The target was a STAS domain-containing protein from Marinomonas. Its binding site spanned a face of beta strands, neighbouring helices and the C-terminal tail, and the binder was an antibody Fv.

Target sequence: MSYVEIYDDLIKVKLFGVVNRFDDYTLEFLSDMKVSKIEFDFKNAETIDSYFVGLFFMLYTKGTISFDFYRVNNYCRDVLDMACVYQLVNY

Starting design: VH: EVQLVESGGGLVQPKGSLKLSCAASGFKLSHYAMNWVRQAPGKGLEWVARIRINRGKIVTYYADSVKDRFTISRDDSQSMLYLQMNNLKTEDTAMYYCVREDLDYWGQGTSVTVSS VL: DIQMTQSPASLSASVGETVTITCRASGNIYSMLAWFQQKQGKSPQLLVYNADDLDDGVPSRFSGSGSGTQYSLKINSLQPEDFGSYYCQHDSREPWTFGGGTKLEIK

Structure prediction before any mutation:
């Protein structure tokens, strides 16, 4: 589950619980947006999987978006580490 | 457990140089952005420098007060963060803290005094 | 660069009172604001991030609020361990800056 907050050229994405999908509106919005920065807030996330990692790489390859990951827990960190996301962004 | 231990502070004359070190343990240093924050005696906090990865490249940021004089760097193989301080001024006198990522973990600090 | 104006610079209060510290940014920081507590002779500790999210282990008597350029830290029912210095800080973009600080003293 996720909530999206939109500011000028920044998008904040708050993640909640088991993050294994996004609703259709959120996916369409993230796919079409033109922003310079996306911030993922993991404070309330319990788990992520290859779905989130796939979404991140799709967004990463679209253009020159800068990413920040906030408050990543150990489980989510292990998933991101296994996908070598640490080579692209710190978290 | 996460630990950040600063060292290398001391007394130095104006226009001198000093290199601070921060030994990191309990986490993989290369996976985190890192910062230096300082506090002059009896004064408030001042962010000094940050090193991070942005789109696969190492980037560094500096406060205007230290730009072109200080250099933040790290050695991931030794889990060490550094701050090279050149052309020191009396205004650089402060406690220097090594601080992780979003300022969530702070070291104990190392003291730098710039005085004739 | 974003400048942070923090007020008051000092505040005296009794145990059990409620106090509010404010912080104004010179431009929109999108709720990317943190509050820190520093006790005499110690390193600062994170209290609040993203304007209103308490860090783990922070007592619920602390609360942050605000948006845009105006932010506040409220401490309900002050305890003896709450006295010290408080700083706001934005991380919306580099360079990061702190407010000037608020020294909270026992009356």

All structures and effects on binding described here came from computational prediction, and none was measured at the bench. Binder residues are marked HC (heavy chain) or LC (light chain) and numbered sequentially along each chain; unmarked residues belong to the target. Each variant was built on and compared with the best design so far, the incumbent, which changed only when computed binding improved.

Variant 1 combined HC His31 to Phe, HC Gly56 to Ala and LC Asp55 to Ala, and computed binding went down sharply. HC His31 had rested against Tyr86, HC Gly56 had hydrogen-bonded to the Leu88 backbone, and LC Asp55 had formed a salt bridge with Arg71. Alanine cannot make that bridge, but without a reliable pose the cause remained open.

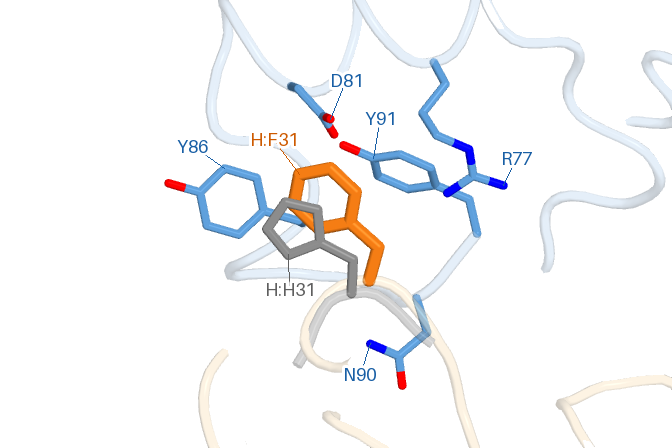
HC His31 to Phe, overlaid on the earlier pose near Tyr86, Asn90 and Tyr91, with the old side chain gray, the new one orange and target residues blue. Dashes in these pictures mark polar contacts in a single prediction; the text goes by what most predictions agree on, which may be fewer bonds.

With HC Arg55 to Ala and LC Ser31 to Gly, variant 2 saw computed binding go down steeply. HC Arg55 had hydrogen-bonded to the backbones of Tyr60, Gly63 and Ile65, whereas LC Ser31 only grazed Lys12. Losing the arginine seemed the likelier cause, although the variant could not be placed with confidence.

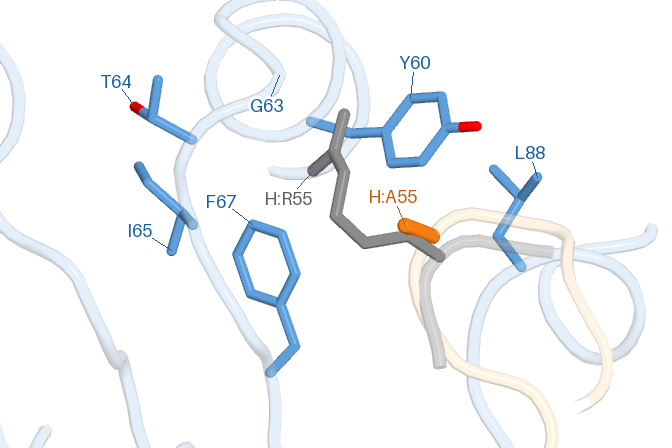
HC Arg55 to Ala beside Tyr60, Gly63, Thr64 and Ile65.

Variant 3 introduced HC Asp102 to His, LC Tyr30 to Trp and LC Met32 to Ser. Computed binding went up by a large margin, making it the incumbent. HC His102 added a hydrogen bond to its contact with Tyr70. LC Trp30 still lay against Tyr7 and Leu10 and also bonded to Asp8, while LC Ser32 traded contact with Tyr70 for a hydrogen bond to Lys12. These polar contacts may have helped, but no mutation was isolated.

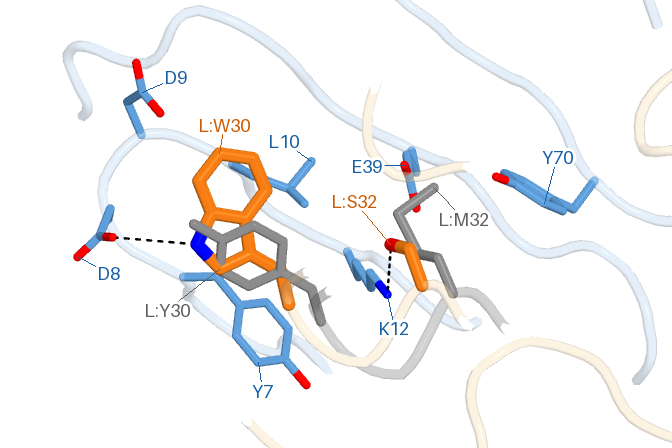
LC Tyr30 to Trp and LC Met32 to Ser near Tyr7, Asp8, Leu10, Lys12 and Tyr70.

In variant 4, HC Ser30 to Ile and LC Asp55 to Asn sent computed binding down. The isoleucine reached Tyr86, but the neutral asparagine only brushed Arg71. The lost salt bridge plausibly outweighed the new hydrophobic contact.

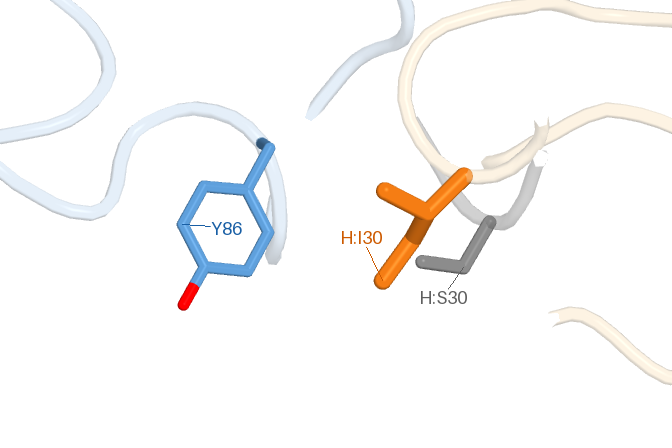
HC Ser30 to Ile beside Tyr86.

HC Ile53 to Gly, HC Arg55 to Lys and LC Tyr49 to Ser made up variant 5, whose computed binding went far down. The isoleucine had covered Leu88, Val89 and Asn90, and the tyrosine had leaned on Lys43 and Arg71. Both replacements removed bulk, and lysine offers fewer hydrogen-bond donors than arginine, but no dependable pose emerged to distinguish these explanations.

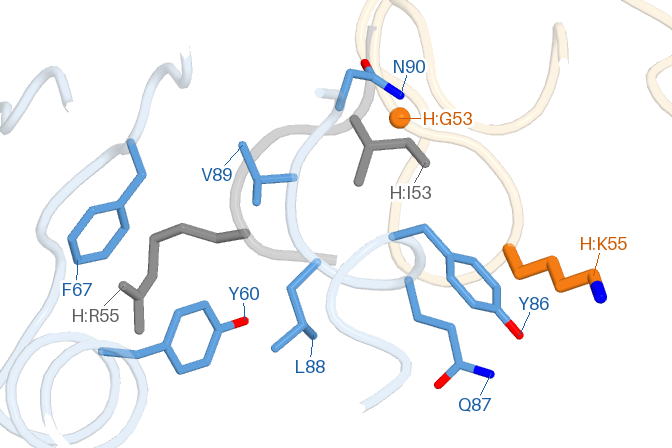
HC Arg55 to Lys and HC Ile53 to Gly, overlaid on the earlier pose near Tyr60, Leu88, Val89 and Asn90.

Variant 6 paired HC His31 to Arg with LC Ser92 to Leu; computed binding went up, and both were carried forward. HC Arg31 kept the backbone bonds and the Tyr86 contact, adding a salt bridge with Asp81 and packing against Tyr91. Because LC Leu92 only skimmed Leu10 and Lys37, the long, charged arginine was the more probable contributor.

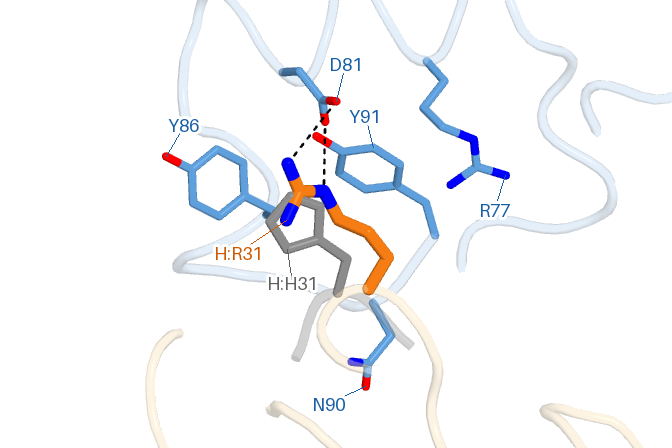
HC His31 to Arg among Asp81, Tyr86, Asn90 and Tyr91.

For variant 7, HC Arg52 to His and HC Ile53 to Tyr, computed binding went down markedly. The histidine lost the Asp68 salt bridge and the bond to the Phe67 backbone. The tyrosine lay against Gln87 instead of Leu88, Val89 and Asn90, suggesting that its ring fitted poorly where an aliphatic side chain had sat.

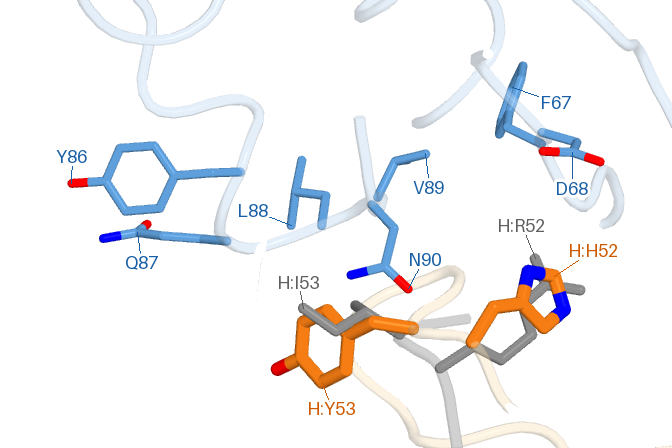
HC Ile53 to Tyr and HC Arg52 to His near Phe67, Asp68, Gln87 and Leu88.

Variant 8 restored starting residues through HC Arg31 to His, HC His102 to Asp and LC Trp30 to Tyr. Computed binding went down substantially. The Asp81 salt bridge and the HC His102 bond to Tyr70 disappeared, although LC Tyr30 still met Tyr7 and Leu10. This supported the value of the three displaced residues as a group.

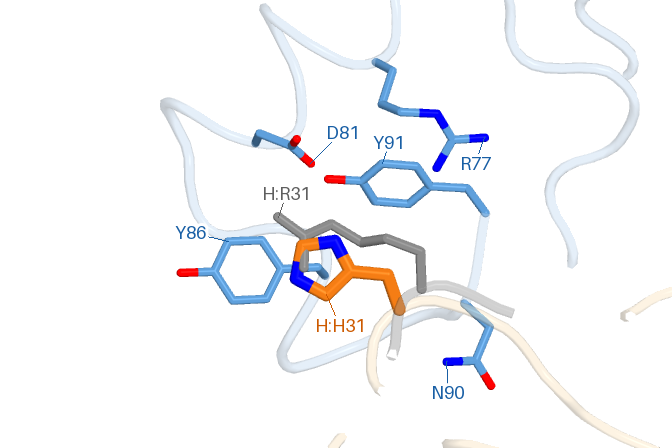
HC Arg31 to His near Asp81, Tyr86 and Tyr91.

HC Arg52 to Lys, HC Ile53 to Leu and HC Glu101 to Gln left computed binding about level in variant 9. Lysine preserved the Asp68 salt bridge, leucine covered the same residues as isoleucine, and glutamine gained a bond to the Asn90 backbone. Similar chemistry appeared to be tolerated.

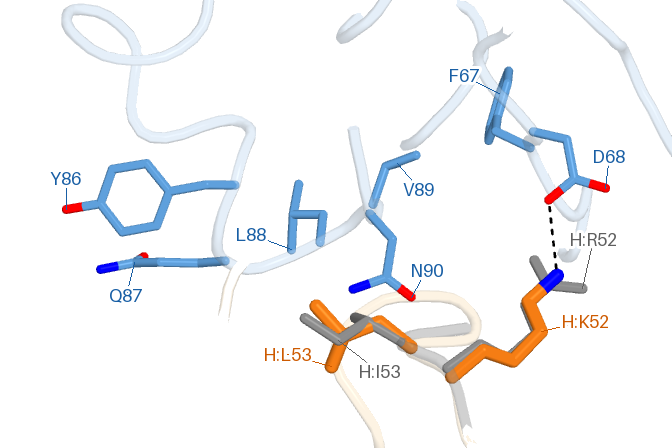
HC Ile53 to Leu and HC Arg52 to Lys near Asp68, Leu88, Val89 and Asn90.

Variant 10 carried HC Gly56 to Trp and LC Asp52 to Trp, and computed binding went down heavily. The backbone bond at HC 56 shifted from Leu88 to Gln87, and neighbouring contacts with Val89 and Ser66 were lost, as though the large ring had displaced the loop. LC Trp52 found no steady partner.

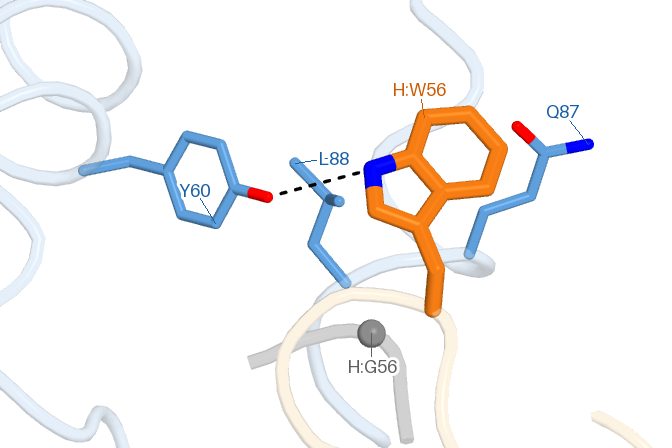
HC Gly56 to Trp beside Tyr60, Gln87 and Leu88.

After HC Arg52 to Gln and HC Asn54 to Glu, in variant 11, computed binding was essentially unchanged. The Asp68 salt bridge and the Ser66 hydrogen bond both vanished, so the contacts did not explain the result. That bridge seemed dispensable, pointing toward HC Tyr53 as the problem in variant 7.

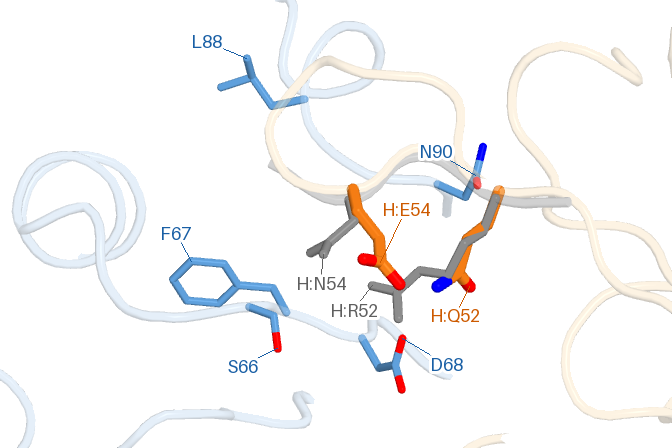
HC Arg52 to Gln and HC Asn54 to Glu near Ser66, Asp68, Leu88 and Asn90.

Variant 12 comprised HC Arg31 to Phe, HC Tyr32 to Met and LC Trp30 to Glu. Its computed binding went down. The HC mutations removed the Asp81 salt bridge and a hydrogen bond to Arg77, while the glutamate lost Leu10 and placed negative charge near Asp8. Any of these could have contributed.

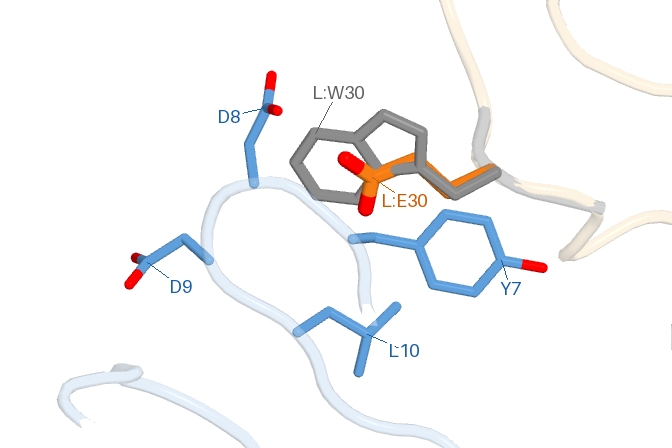
LC Trp30 to Glu near Tyr7, Asp8, Asp9 and Leu10.

With HC Asn54 to Asp and LC Asp91 to Asn, computed binding went up, and variant 13 became the incumbent. HC Asp54 retained the Ser66 hydrogen bond, and LC Asn91 bonded to Tyr70, which the aspartate had scarcely reached. That bond may have helped, though the mutations were not separated and HC Arg55 lost some contact with Tyr60 and Thr64.

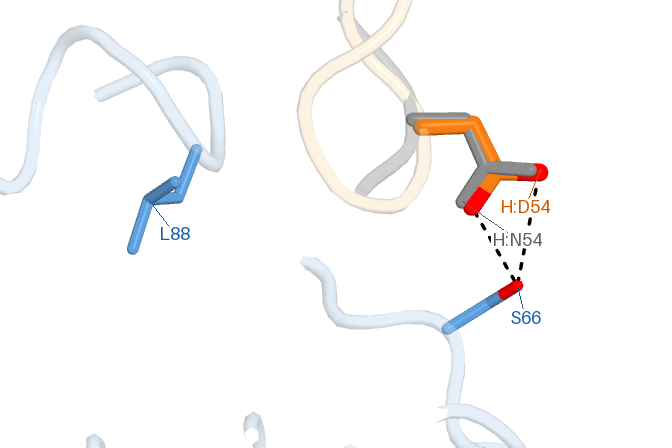
HC Asn54 to Asp beside Ser66 and Leu88.

Variant 14 made LC Trp30 to Phe and LC Tyr49 to Ile, with little change in computed binding. Phenylalanine still covered Tyr7 and Leu10. Isoleucine kept Arg71 but lost Asp41, Lys43 and Tyr70; new salt bridges from LC Asp53 to Lys43 and Arg71 may have offset this and other losses.

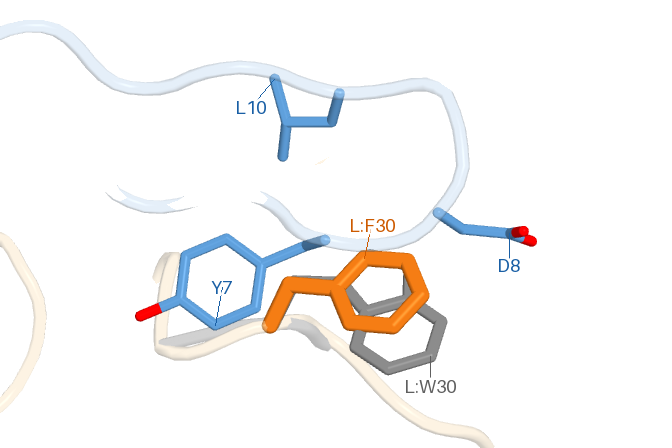
LC Trp30 to Phe near Tyr7, Asp8 and Leu10.

In variant 15, LC Ser31 to Thr, LC Leu54 to Tyr and LC Leu92 to Trp held computed binding roughly steady. Threonine added a bond to Lys12 and tryptophan reached Leu10, without evident benefit. All three positions kept their backbone bonds, to Lys12, Lys43 and Lys37 respectively, which perhaps explained the tolerance.

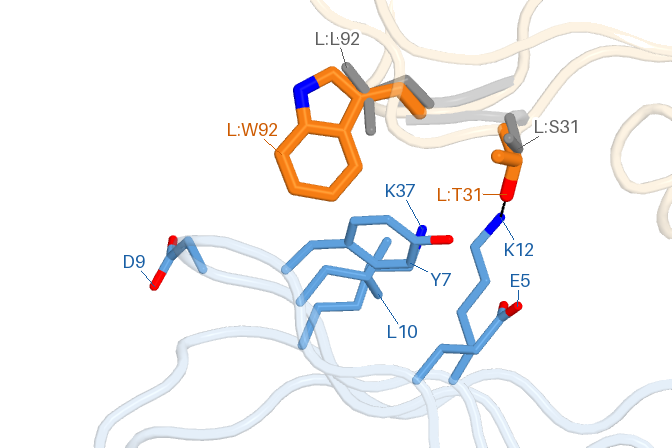
LC Leu92 to Trp and LC Ser31 to Thr near Leu10, Lys12 and Lys37.

HC Tyr32 to Phe, HC His102 to Arg and LC Asp55 to Glu took computed binding down in variant 16. Phenylalanine, lacking the hydroxyl, lost the hydrogen bond to Arg77, while glutamate preserved the Arg71 bridge. HC Arg102 gained salt bridges with Glu39 and Asp68 but approached the like-charged Lys37, possibly at a cost.

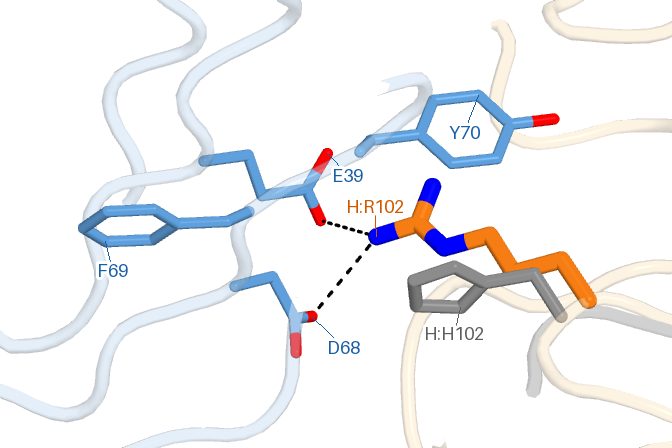
HC His102 to Arg among Glu39, Asp68, Phe69 and Tyr70.

Variant 17 brought HC Tyr32 to Met, HC Ala33 to Leu and HC Asp54 to Leu, and computed binding went down. Methionine met Tyr91 instead of bonding to Arg77, HC Leu33 remained against Asn90, and HC Leu54 lost the Ser66 bond. Since variant 11 had tolerated that last loss, the missing Arg77 bond was a likelier cause.

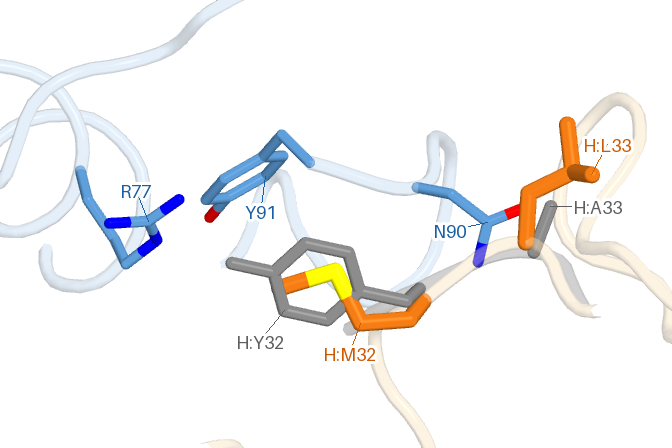
HC Tyr32 to Met and HC Ala33 to Leu near Arg77, Asn90 and Tyr91.

The best design overall was variant 13, with a confidently modelled interface and computed binding far above the start. It carried HC Arg31, HC Asp54, HC His102, LC Trp30, LC Ser32, LC Asn91 and LC Leu92.

Final design: VH: EVQLVESGGGLVQPKGSLKLSCAASGFKLSRYAMNWVRQAPGKGLEWVARIRIDRGKIVTYYADSVKDRFTISRDDSQSMLYLQMNNLKTEDTAMYYCVREHLDYWGQGTSVTVSS VL: DIQMTQSPASLSASVGETVTITCRASGNIWSSLAWFQQKQGKSPQLLVYNADDLDDGVPSRFSGSGSGTQYSLKINSLQPEDFGSYYCQHNLREPWTFGGGTKLEIK

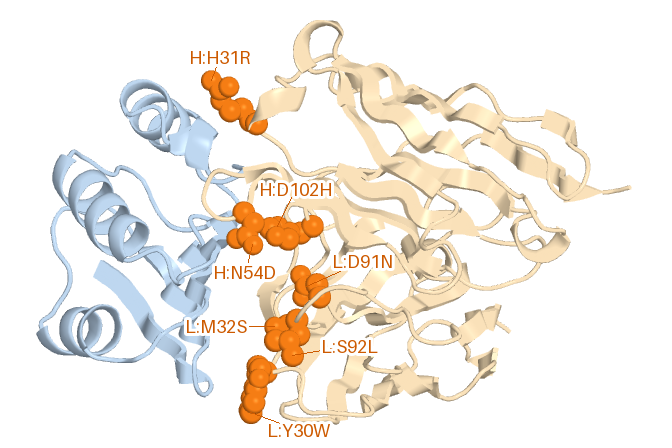
The final complex, with the target pale blue, the binder pale orange and side chains differing from the start as orange spheres.

Although mutations were always tested in groups, the predictions favored a recognizable pattern. Around the target's tail and adjacent helices, they favored arginine at HC 31 for Asp81, tyrosine at HC 32 for Arg77, isoleucine or leucine at HC 53 against Leu88 to Asn90, arginine at HC 55 and glycine at HC 56. Across the strands and nearby loop, they favored an aromatic ring at LC 30 over Tyr7 and Leu10, serine at LC 32 for Lys12, histidine at HC 102 and asparagine at LC 91 for Tyr70, and an acid at LC 55 near Arg71. HC 52 and LC 92 accepted varied side chains. Predicted binding was weaker in variants that enlarged HC 56, put tyrosine or glycine at HC 53, replaced HC Arg55 or HC Tyr32, neutralized LC 55, or set an acid beside Asp8.